Mutations in a minibinder against an ABC transporter ATPase

The target is an ABC transporter ATPase, possibly a single domain of it, from unclassified Crocinitomicaceae.

Target sequence: MIFKSLHPHSKIWIYISSIPINNSYKEEISLLFKKFNDEWKSHGEKISGSLKFIGNNIVVIGANYLGGDMCGRSVDAQVRFVSQIDQELGLDLLNRNNLAFSILDKINIFSFSEIENLIKEDKINRRTRFYNNYCSKNSDSLQLPFGDSPLGSRYFS

Starting binder sequence: SFFFFFSEENASLLFRFVIRLRRRAEEDEGAQGELEEAIEAFLNAMDNGEDVEIEINFGDDDEDDEEDEQGLQLFREAMEQLRQQRQ

This is the structural model for those sequences.
């Protein structure tokens, strides 16, 4: 489970910033998320939200499963929260071209446009640990070999 | 580094404690300067520990006395480590 305390069917969203998030920023994000979560509802029911910070570049939001589909307004609300964070802290969490790899136990952020050259230079390969940017449920694997990911499989098949 | 002495679970617990501490200080409108300095020193020390996972769960029970007791103990240990590093 990506979040130990959430149901396996809980929705999750992974956001990757190329701009480092120091611990003071993590604290500020957490304080703002608490305020957001106090009013976060799906179909009139309160959502129990969770945050995960991975290194200085990755933020994962979780919404505990309430027994049914989340309404679109609830999903849009957390996207707007992340947009607010990007604006206030000068981050780029909403940039879908940011890709995260674990290389020598360090998180490295590359743009999607760099991937072919990184492969050609043997800086990443099919076994390089990759943070799965298509994760959507708490039961999904957050990390996997790049070649096994939806994105990476396109380069090594 | 600072996270060398704490598990990921203890780091998460300590971070949650610091968040609750900062929130309570803001609600009182008279935030204590020494407390704020200690929080900033702690957060800066955490920045020396890369690739740490921090999990924060937001439930209805934000006032967990047992967790606050554990968090305070960890915070005191963290502050003692910082004092030793300044020597």

All structures and binding effects described here are model predictions, and experiments might show otherwise.

The first mutant changes binder Ile56 to Gln, on the strand that pairs with the target, where the isoleucine forms a backbone hydrogen bond with target Leu51. The variant shows reduced predicted binding, and the starting design remains the baseline. No reliable bound structure emerges. Glutamine retains the backbone groups, so the loss may reflect its polarity or its weaker preference for strands.

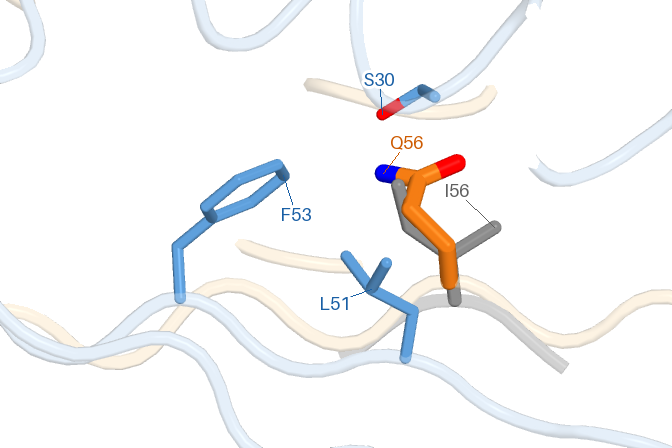
Ile56 to Gln near target Ser30, Leu51 and Phe53, with the old side chain gray, the new one orange and target residues blue. Here and below, any dashes link polar atoms that lie close in one sampled model; the discussion ignores those that don't recur across predictions.

Phe15 to Gly removes a ring in the binder's first helix that rests against target Lys26 and Glu27. This mutant may well bind far less tightly than the baseline, according to the model, and its placement is uncertain. Glycine probably leaves a gap at the interface and loosens the helix.

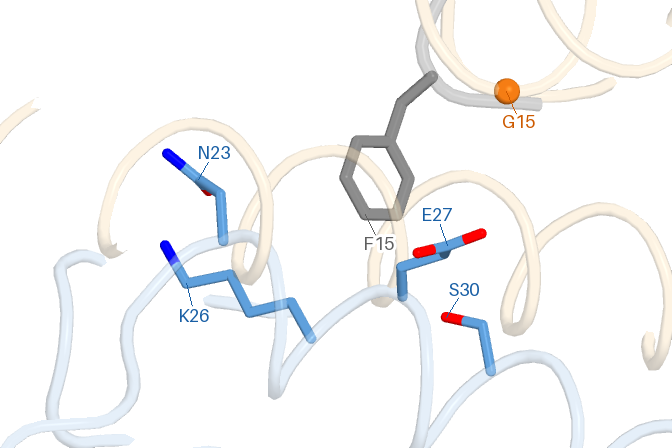
Phe15 to Gly, overlaid on the baseline pose, with target Lys26 and Glu27.

Glu55 to Leu alters a strand residue that touches target Phe3, forms a salt bridge with Lys52 and hydrogen-bonds to the Lys4 backbone. The variant is expected to bind much less strongly, and has no dependable pose. Leucine can make neither polar interaction, which likely accounts for the loss.

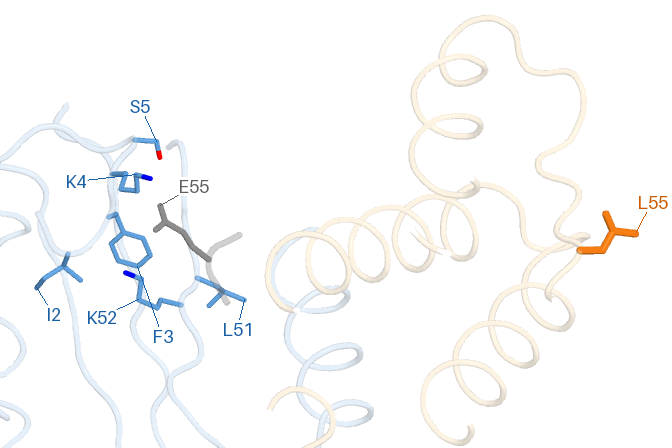
Glu55 to Leu, overlaid on the baseline pose, with target Phe3, Lys4 and Lys52.

Asp47 to Ala shortens a loop residue that lies against target Asn22 and hydrogen-bonds to both the side chain and backbone of Asn23. Against the baseline, it loses on predicted affinity. Its binding mode is unresolved, but the carboxylate may help seat this loop in the starting design.

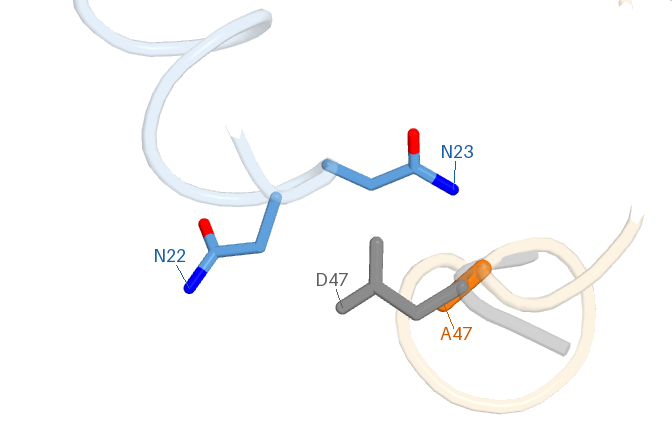
Asp47 to Ala beside target Asn22 and Asn23.

The next mutant combines Leu43 to Val, Asp47 to Ser and Asp62 to Leu. Leu43, in the second helix, packs against target Asn23, Ser24 and Glu27; Asp47 bonds to Asn23; and Asp62, in the third helix, has no consistent partner. Modelled binding is reduced, with no trustworthy complex. Shortening both residues beside target Asn23 could weaken that patch, although the individual effects cannot be separated.

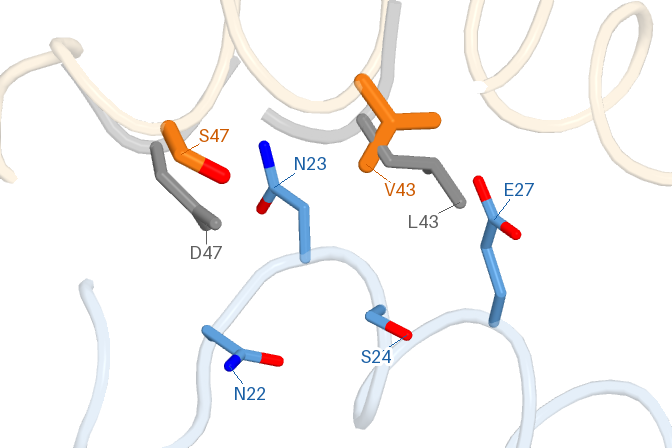
Leu43 to Val and Asp47 to Ser with target Asn22, Asn23, Ser24 and Glu27.

Glu50 to Gln, Ile54 to Leu and Glu55 to Ile are made together. Glu50 is a loop residue without a lasting contact, Ile54 pairs with and packs against target Phe53, and Glu55 bridges to target Lys52. The mutant is predicted to bind far less tightly and cannot be placed with confidence. Losing the acid at position 55 is a plausible cause, given the earlier leucine result.

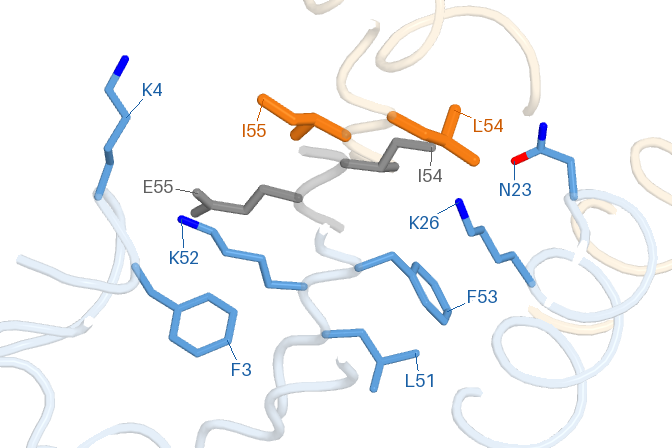
Glu55 to Ile and Ile54 to Leu, overlaid on the baseline pose, with target Lys4, Lys52 and Phe53.

Arg23 to Gln neutralizes a first-helix residue that lies against the similarly charged target Lys34. The variant probably binds as strongly as the baseline in the model, and is not adopted. Gln23 touches target Leu31 and Lys34. Binder Leu43 gains a backbone hydrogen bond to target Asn23, while binder Phe58 loses contact with Ser30. Any relief of repulsion appears small or offset.

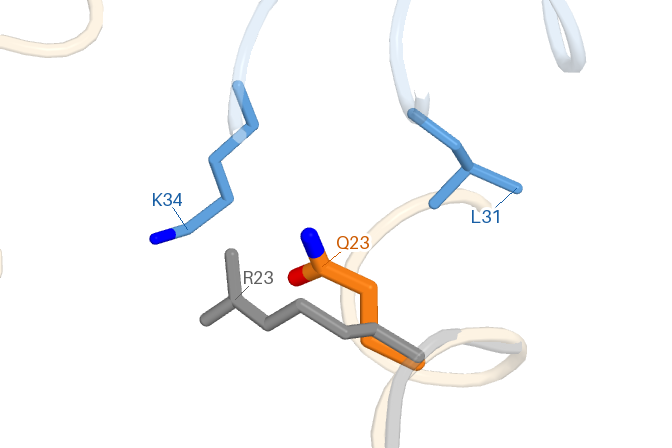
Arg23 to Gln beside target Leu31 and Lys34.

Phe15 to Lys puts a positive charge in place of the ring lying on target Lys26 and Glu27. It loses heavily on predicted affinity, and no clear pose is found. Although lysine could in principle pair with Glu27, it would also sit near Lys26 and, like glycine, lacks the ring's broad packing surface.

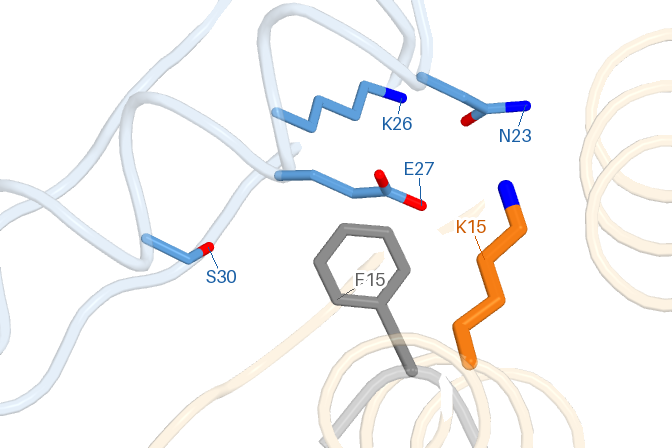
Phe15 to Lys near target Lys26 and Glu27.

Asn57 to Tyr enlarges the residue just beyond the binder's strand, which hydrogen-bonds to target Ser5 and Ser50. Computed binding is greatly reduced, and the complex is poorly defined. A bulky ring probably cannot reproduce the compact amide's bonds to both serines.

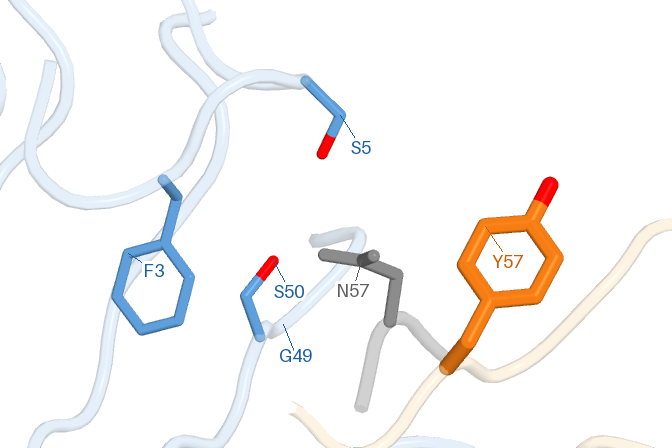
Asn57 to Tyr near target Ser5 and Ser50.

Another mutant carries Ile19 to Val, Glu55 to Thr and Ile56 to Arg. Ile19, in the first helix, touches target Ser30, while the two strand residues engage target Lys52 and Leu51, respectively. The model suggests much looser binding and offers no firm placement. Both strand positions have already proved sensitive, so they are likely contributors, but no mutation is isolated here.

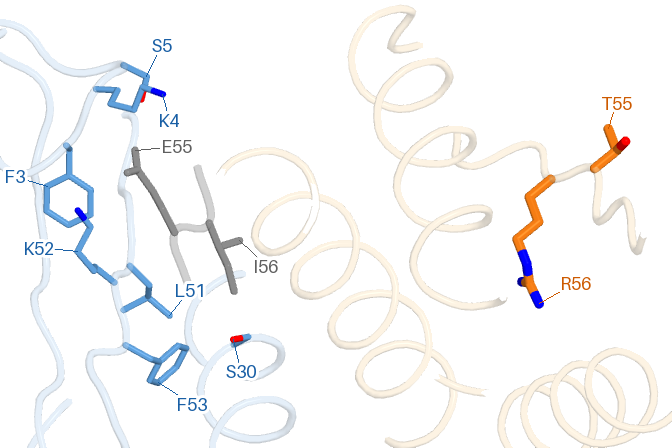
Glu55 to Thr and Ile56 to Arg, overlaid on the baseline pose, with target Leu51, Lys52 and Phe53.

Phe15 to Ser, Asp47 to Asn and Asn57 to Thr together alter the contacts with target Lys26 and Glu27, with Asn22 and Asn23, and with Ser5 and Ser50, respectively. The variant is expected to bind far less strongly, and its pose is unreliable. Loss of the ring might suffice, though both loop mutations could contribute.

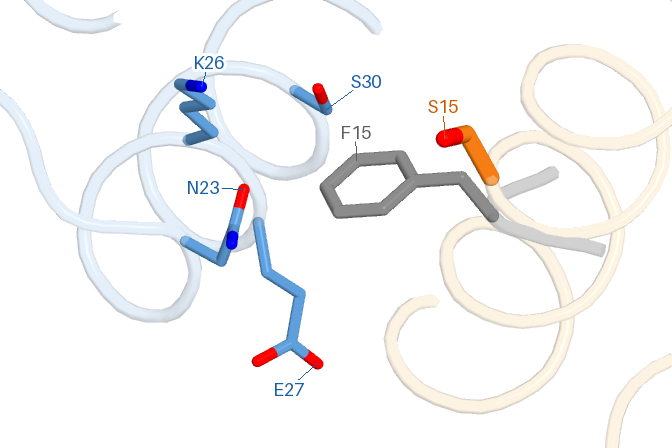
Phe15 to Ser, overlaid on the baseline pose, with target Lys26 and Glu27.

Ile19 to Val, on its own, trims one carbon from the side chain touching target Ser30. Against the baseline, it wins on predicted affinity and is carried forward. Val19 keeps the Ser30 contact. Binder Asp47 loses its Asn22 contact and its hydrogen bonds to target Asn23, but Asn48 and the Leu43 backbone now bond to Asn23, and Glu50 reaches target Lys106. The smaller side chain may let the binder settle differently, making the Asp47 bonds dispensable.

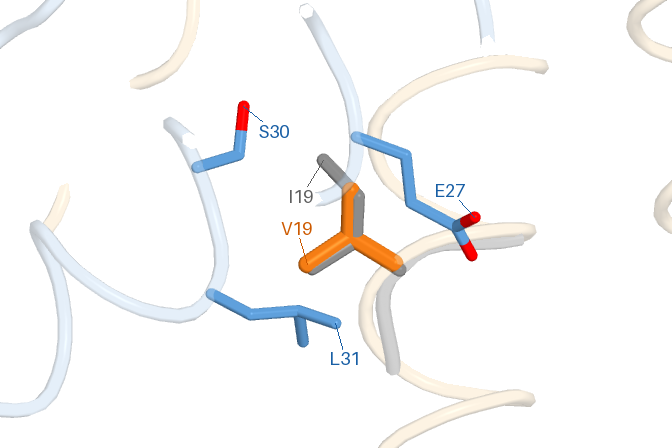
Ile19 to Val beside target Glu27, Ser30 and Leu31.

On this baseline, Ile39 to Ser, Leu43 to Asp and Glu50 to Asp are combined. Ile39, in the second helix, only grazes target Glu27; Leu43 packs against Asn23 and Glu27 and bonds to Asn23 through its backbone; and Glu50 touches Lys106. Predicted binding is reduced, so the mutant is set aside. Ser39 and Asp50 keep their predecessors' contacts, whereas Asp43 hydrogen-bonds to Asn23 but loses the packing. Binder Met46 and Asn48 also lose their bonds to Asn23. Lost leucine packing and an acid near target Glu27 may outweigh new contacts, including a salt bridge from binder Glu8 to target Lys52.

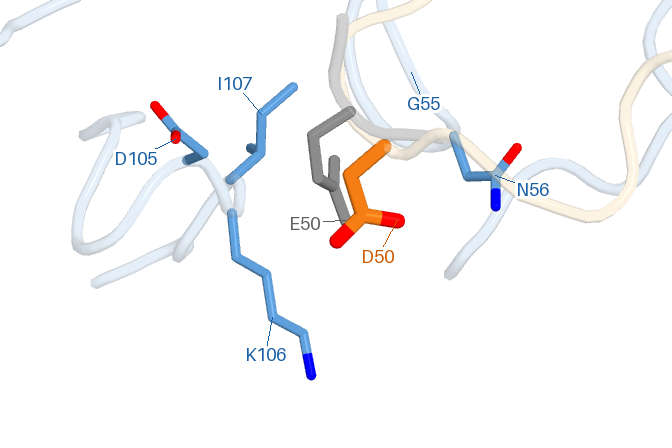
Glu50 to Asp near target Lys106 and Ile107.

Ile54 to Leu shifts the branch point of the strand residue that pairs with and packs against target Phe53. Taken alone, it may well bind more tightly in the model, and it joins Val19 in the baseline. Leu54 preserves both interactions, and binder Phe15 now also touches Phe53. Leucine's shape may allow a closer hydrophobic cluster around that ring.

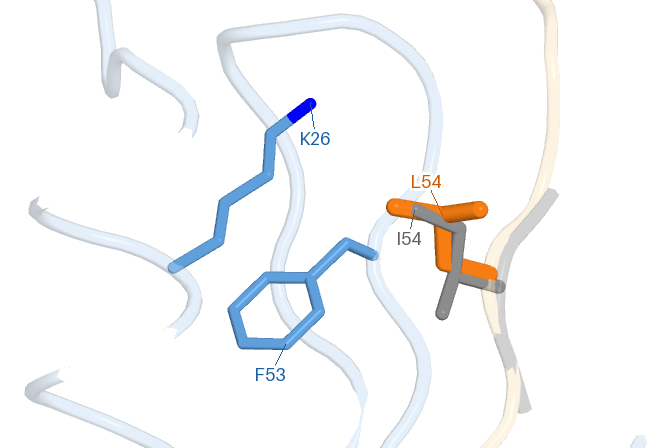
Ile54 to Leu beside target Lys26 and Phe53.

Phe15 to Trp, Leu54 to His and Asn57 to Gln change both residues packed against target Phe53, along with the one bonded to Ser5 and Ser50. The variant is predicted to bind much less strongly, with no credible pose, and is dropped. A larger ring and a polar histidine may disrupt the cluster, and the longer amide may miss the serines, but their shares are unknown.

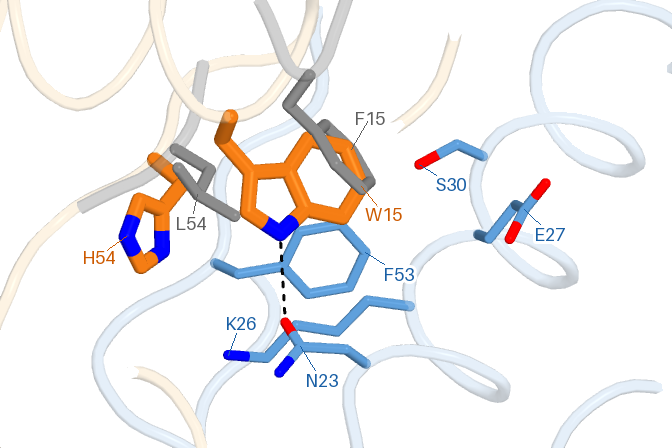
Phe15 to Trp and Leu54 to His near target Lys26, Glu27 and Phe53.

Gln32 to Ala, Glu50 to Asp and Asp65 to Ala are made together. Gln32, in a loop, and Asp65, in the third helix, have no persistent target contacts; Glu50 touches target Lys106 and forms a backbone hydrogen bond with Gly55. This mutant wins on predicted affinity and becomes the baseline. Neither alanine engages the target. Asp50 no longer bonds to Gly55, but packs against Lys106 and Ile107 and hydrogen-bonds to the Ile107 backbone. Binder Ile56 takes up contact with target Phe53 as Phe15 loses it, and Asn48 and Phe58 lose hydrogen bonds to target Asn23 and Gly49, respectively. The shorter acid may fit better here, but it also appeared in a weaker mutant and cannot be credited alone.

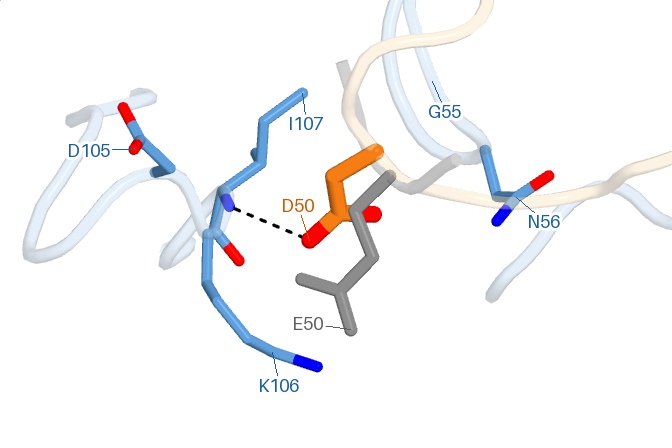
Glu50 to Asp with target Gly55, Lys106 and Ile107.

The best design overall thus carries Ile19 to Val, Gln32 to Ala, Glu50 to Asp, Ile54 to Leu and Asp65 to Ala. Its interface is modelled with confidence, and its predicted binding is far better than that of the starting design.

Final binder sequence: SFFFFFSEENASLLFRFVVRLRRRAEEDEGAAGELEEAIEAFLNAMDNGDDVELEINFGDDDEDAEEDEQGLQLFREAMEQLRQQRQ

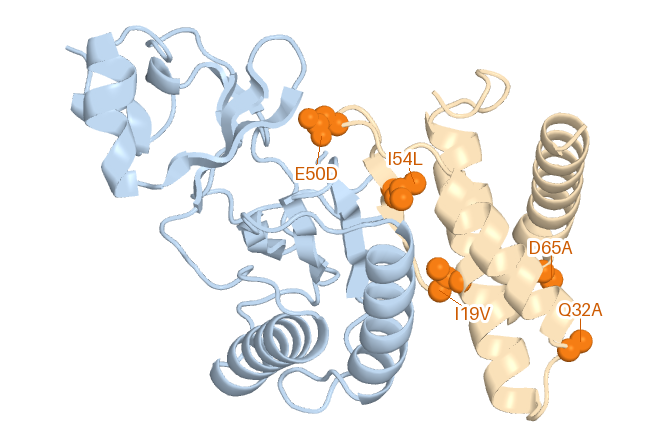
The final complex, with the target pale blue, the binder pale orange and side chains that differ from the start as orange spheres.

The predictions favor a binder strand paired with target Leu51 to Gly55, with hydrophobic Leu54 and Ile56 against target Phe53, acidic Glu55 at target Lys52, and the small amide of Asn57 between target Ser5 and Ser50. Along the target's helix, they favor Phe15 over Lys26 and Glu27, compact Val19 at Ser30, and Leu43 against Asn23 and Glu27. Binder position 23 accepts arginine or glutamine, while the support for Asp50 beside target Lys106 and Ile107 comes only from a combined mutant.

The predictions disfavor removing the ring at binder position 15 or the acid at 55, placing a polar side chain at 56 or a bulky one at 57 and, at least in the starting design, truncating Asp47. The two single mutations that improve predicted binding are both modest changes in the shape of an aliphatic side chain.